The target, large ribosomal subunit protein eL14 from Sulfolobus acidocaldarius: MPAIEIGRICVKTRGREAGKKCVIVDIIDSNFVLVTGPKEINGVKRRRVNILHIEPTDKKVEINKGATDQEVKQAIEQSGLTDFIKEAVKPKIPVI

The starting design, a 63-residue minibinder: GEGEEEEEAYDIMAWDIFELLRNYIGKDPELLRLYRDYREDNLSNKEVLIRLIPFYIKYIINQ

Folding the sequences together gives this model.
Amino acid sequence: MPAIEIGRICVKTRGREAGKKCVIVDIIDSNFVLVTGPKEINGVKRRRVNILHIEPTDKKVEINKGATDQEVKQAIEQSGLTDFIKEAVKPKIPVI
Amino acid sequence: GEGEEEEEAYDIMAWDIFELLRNYIGKDPELLRLYRDYREDNLSNKEVLIRLIPFYIKYIINQ
Repeated sequence: MPAIEIGRICVKTRGREAGKKCVIVDIIDSNFVLVTGPKEINGVKRRRVNILHIEPTDKKVEINKGATDQEVKQAIEQSGLTDFIKEAVKPKIPVI
Repeated sequence: GEGEEEEEAYDIMAWDIFELLRNYIGKDPELLRLYRDYREDNLSNKEVLIRLIPFYIKYIINQ
């Protein structure tokens, strides 16, 4: 199982952003992490999320704790993972 | 902060209610307006949830 760690790419499983990918940028406590898409790449906002509402992927990027959205964007681009981050898993409500 | 964690919980609840209402969103102009405000972050998730209550009663409870 891939680890919940800084730089891990995850899939959000609940809420309006369900199915979209995010990067862990900080570990807040045993229940919550700070994640970002970042918004510029796939619309996913920089927010605290419960670890039960994300699924880690086998992919990660190299970032430091607390990395800015621009630093995360650069790390994604350097790893060649921009398209992977943009690929959503399960849209549930039609776009209106 | 704890407020952001509560907002995630409210987002989850609001989204789940919108899924229940999915067939009505395009047919009810007031519900469509609320959905757009939710998607555009014009309201907190808590306020969205409060405003969803009448629609939940209308379409889910009173159908």

The site on the target was rich in positive charge. It comprised a loop from Thr13 to Ala18, carrying Arg14 and Arg16; a strand surface formed by Phe32 and Arg47 through Asn50, flanked by Lys45 and His53; and a largely hydrophobic tail from Lys92 onward. The binder laid its first helix across these regions, while its Asp11, Tyr38, Asp41 and Asn45 gathered around target Arg16.

All structures and outcomes here were computed, and none was confirmed by experiment. Each variant carried binder mutations made on the best design up to that point, called the parent.

The first variant combined Gly1→Glu, Glu8→Met and Arg39→Val, and came out slightly behind in the prediction. In the first helix, Glu8 had rested against target Val49 and hydrogen-bonded to target His53 and the Asn50 backbone. Methionine, a poor hydrogen-bond partner, lay against target Phe32 instead. Losing those bonds may have been the cost, although the more peripheral changes at positions 1 and 39 could also have contributed.

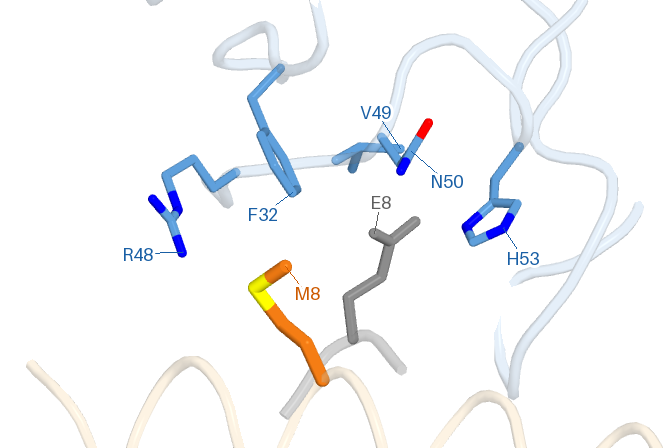
Glu8→Met with target Phe32, Val49, Asn50 and His53, showing the old side chain in gray, the new one in orange and target residues in blue. These views use one predicted model apiece and draw its polar contacts as dashes; the discussion ignores those that don't recur across predictions.

Gly1→Arg with Trp15→Leu fell behind the parent. The broad ring of Trp15, in the first helix, had spanned target Gly15, Arg16 and Ile93, whereas leucine reached only Gly15. At the binder's N-terminus, Arg1 brought positive charge close to target Arg46 and Arg48. Either the reduced coverage or the repulsion could explain the result.

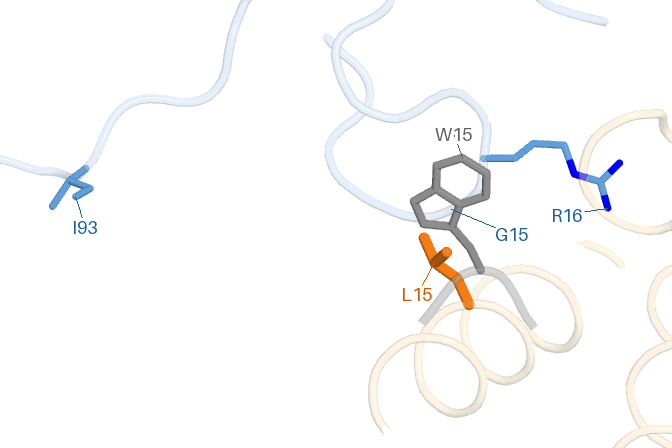
Trp15→Leu beside target Gly15, Arg16 and Ile93.

Pairing Glu8→Asp with Trp15→Tyr probably left the design behind. The shorter Asp8 formed a salt bridge with target Arg47 but gave up the contacts with Val49, Asn50 and His53. Tyr15 kept the tryptophan's partners and added target Ala18 and Lys92, so the contacts suggested position 8 as the likelier source of any loss.

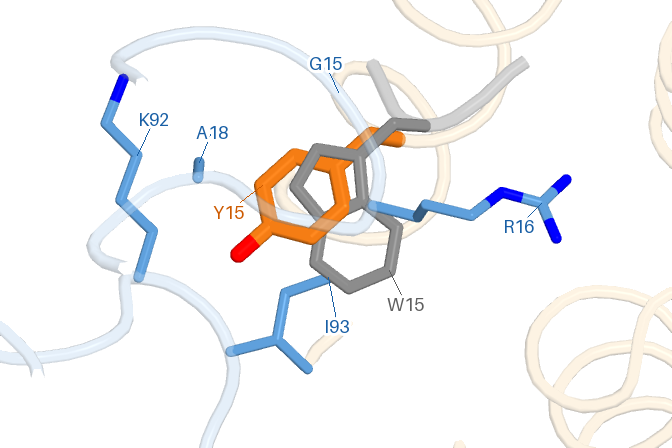
Trp15→Tyr among target Gly15, Arg16, Ala18, Lys92 and Ile93.

A variant carrying Gly1→Gln, Asp11→Glu and Gly26→Leu came out far behind. In the parent, Asp11 on the first helix had held target Arg16 through a salt bridge and a hydrogen bond to its backbone, while both glycines only grazed the target. The variant could not be placed reliably, so its contacts offered no explanation. Glutamate keeps the charge but is longer, which might have spoiled a close fit; replacing Gly26 might also have disturbed the end of the helix.

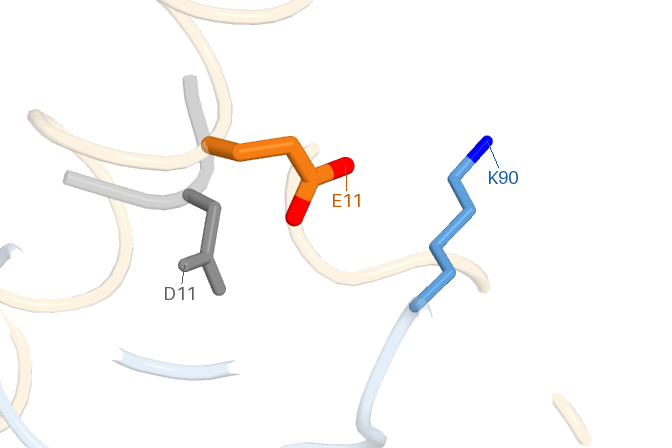
Asp11→Glu with target Lys90, the parent binder overlaid on the variant's pose.

With Glu5→Val and Asp41→Gln, the design trailed the parent in the prediction. Glu5, early in the first helix, had touched target Phe32 and paired with Arg48, but valine found no lasting partner. Asp41, in the loop after the second helix, had formed salt bridges with target Arg16 and Lys45, whereas neutral glutamine merely leaned on Arg16. Both mutations removed an acid facing a basic surface, a plausible cause of the setback.

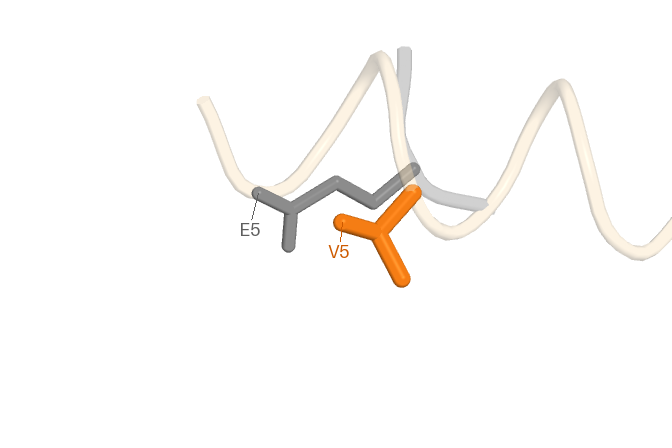
Glu5→Val with the parent binder overlaid on the variant's pose and no target residue near enough to draw.

Asp11→Tyr together with Asn45→Glu finished far behind. Both original residues had hydrogen-bonded to target Arg16, Asn45 doing so from the third helix. Again the prediction gave no trustworthy arrangement of the complex. That both variants replacing Asp11 fared this way suggested a need for a short acid there, though neither changed it alone.

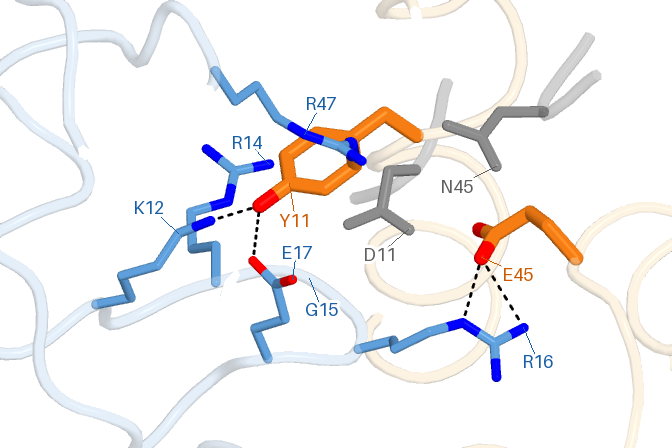
Asp11→Tyr and Asn45→Glu with target residues including Arg14, Arg16, Glu17 and Arg47.

The prediction placed Glu19→Leu plus Asn45→Asp behind the parent. Glu19, in the first helix, had lain against target Lys92 and Ile93; leucine met Ile93 and Ile96. Asp45 replaced a hydrogen bond to target Arg16 with salt bridges to Arg16 and Arg47. These contacts looked reasonable, but the binder also shifted, and its Glu4 and Glu5 lost packing against the target's strands. The new charge pairs may not have repaid that rearrangement.

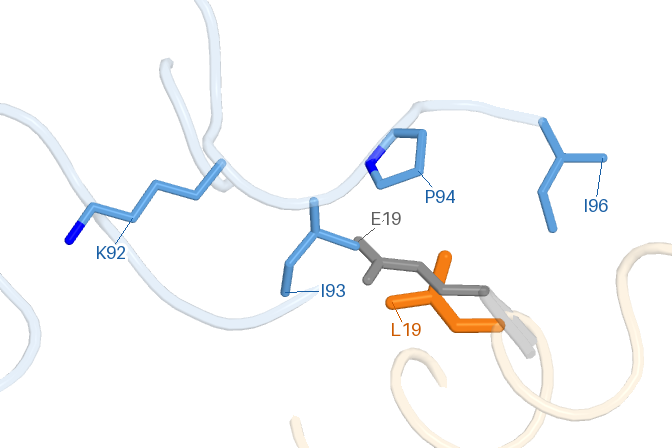
Glu19→Leu near target Lys92, Ile93, Pro94 and Ile96.

Glu8→Gln and Trp15→Tyr came out about level with the parent, which was retained. Gln8 exchanged the glutamate's contacts for a hydrogen bond to the backbone of target Arg48, and Tyr15 covered target Gly15, Arg16, Ala18 and Ile93. The bonds to target Asn50 and His53 thus appeared replaceable in this setting.

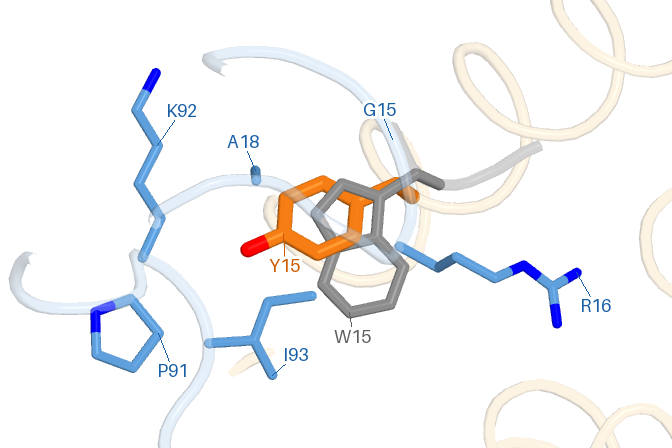
Trp15→Tyr with target Gly15, Arg16, Ala18 and Pro91 through Ile93.

Combining Glu4→Asp with Trp15→Leu put the design far behind. Near the start of the first helix, Asp4 still touched target Arg47 and Arg48 but lacked the glutamate's hydrogen bond to the Arg48 backbone. Leu15 met target Gly15, Ile93 and Pro94 but not Arg16, and binder Glu19 slipped off target Lys92 and Ile93. Both leucine variants had now lost ground, hinting that position 15 favored an aromatic ring, although the contacts did not readily explain so large a drop.

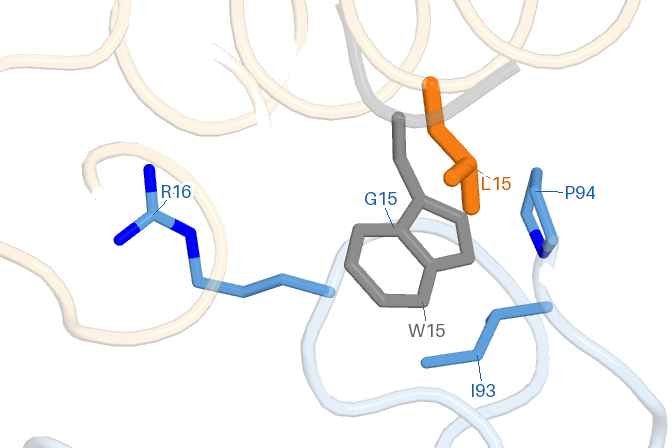
Trp15→Leu beside target Gly15, Arg16, Ile93 and Pro94.

Gly1→Ser with Trp15→Tyr ended slightly behind. Serine, like glycine, only brushed target Arg48. Tyr15 preserved the tryptophan's contacts and added a hydrogen bond to the backbone of target Lys92, while binder Glu8 lost its bond to target Asn50. Tyrosine at position 15 seemed tolerable, with no sign of being an advantage in itself.

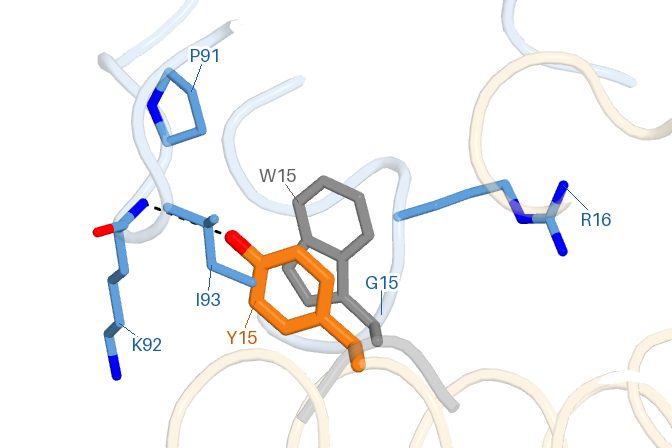
Trp15→Tyr near target Gly15, Arg16, Pro91, Lys92 and Ile93.

Glu8→Tyr with Trp15→Tyr came out ahead in the prediction and became the new parent. Tyr8 kept the hydrogen bonds to target His53 and the Asn50 backbone while packing against Val49, Asn50 and His53. Tyr15 settled against target Arg14, Gly15, Ala18 and Ile93, and binder Tyr38 and Arg39 gained hydrogen bonds to the backbone of target Arg16. Some packing by binder Glu4 and Glu5 was lost, so it was apparently dispensable. Since Tyr15 had brought no gain in other combinations, the benefit plausibly came from Tyr8, which offered both a ring and a polar tip, or from the two tyrosines together.

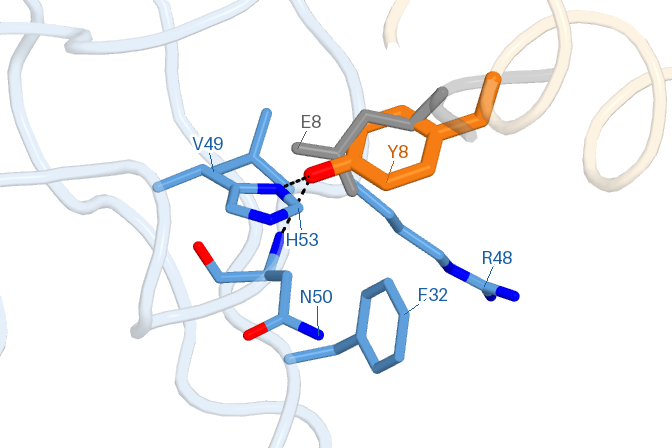
Glu8→Tyr with target Phe32, Arg48, Val49, Asn50 and His53.

On this parent, Gly1→Ser, Glu19→Tyr and Val48→Thr edged slightly ahead, and all three were carried forward. Glu19 had been touching only target Ile93, whereas tyrosine also reached Lys92. Ser1 had no persistent contact, and Thr48 in the third helix remained at the fringe of target Arg16. A ring lying along the lysine's hydrocarbon chain could account for the small gain, but that mutation was not tested separately.

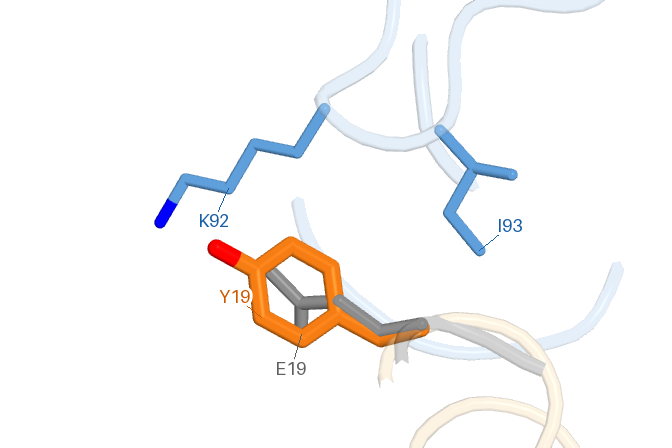
Glu19→Tyr beside target Lys92 and Ile93.

Adding Asn45→Ser and Ile50→Asn, both in the third helix, moved the design ahead, and this variant became the parent. Serine kept the hydrogen bond to target Arg16, and binder position 50 had no regular target partner before or after. Elsewhere, binder Glu7 gained a salt bridge to target Arg16, while binder Tyr38 lost its contact with target Gly15 and the bond from its own backbone to Arg16. The smaller serine may have let the groups around the arginine rearrange, though an effect of Asn50 on the binder's fold was also possible.

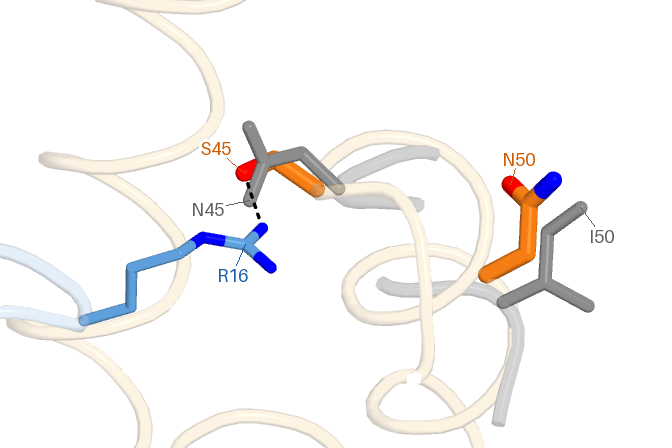
Asn45→Ser and Ile50→Asn with target Arg16.

Tyr8→Gln with Leu20→Glu came out roughly even, and the parent stood. Gln8 again bonded to the backbone of target Arg48, giving up Val49, Asn50 and His53. Position 20, in the first helix, stayed out of the interface, and binder Glu7 gained a salt bridge to target Arg47. The new polar contacts may have offset the lost ring, a caution against treating Tyr8 as essential.

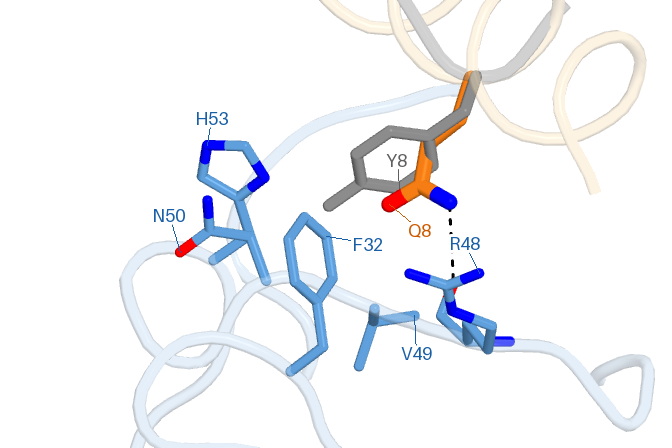
Tyr8→Gln among target Phe32, Arg48, Val49, Asn50 and His53.

The best design overall carried Gly1→Ser, Glu8→Tyr, Trp15→Tyr, Glu19→Tyr, Asn45→Ser, Val48→Thr and Ile50→Asn. It came out far ahead of the starting design, with a confidently predicted interface.

Its sequence: SEGEEEEYAYDIMAYDIFYLLRNYIGKDPELLRLYRDYREDNLSSKETLNRLIPFYIKYIINQ

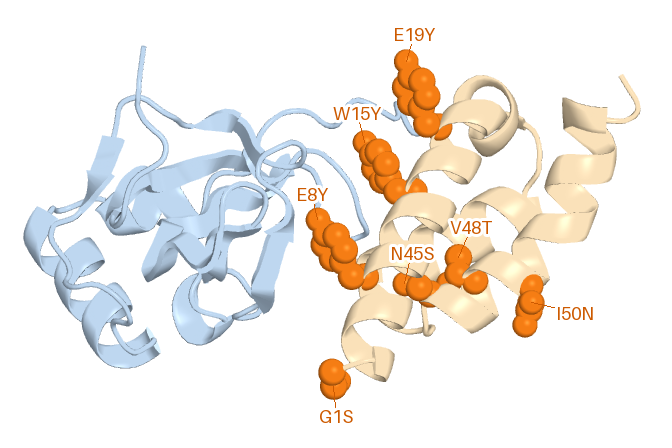
The whole final complex, with the target in pale blue, the binder in pale orange and side chains that differ from the start as orange spheres.

Taken together, the predictions favored a binder that surrounded target Arg16 with acids and hydrogen-bonding groups: Glu7, Asp11 and Asp41 for charge, supported by Tyr38, Arg39 and a small, neutral Ser45. Along the first helix, they favored tyrosine at position 8 against target Val49, Asn50 and His53, with glutamine a comparable alternative. They also favored an aromatic ring at position 15, bridging the target's Gly15 loop and Ile93, and more tentatively tyrosine at 19. Binder Ile12 and Asp16 engaged target Arg14, and binder Ile25, Leu32 and Tyr35 covered target Val95, but no variant tested those positions.

The changes to avoid, on this evidence, were replacing Asp11, putting leucine at 15 or an acid at 45, removing the acids at 5 and 41, and bringing positive charge near target Arg46 and Arg48. Each occurred alongside other mutations, so each remains an inference about predicted binding.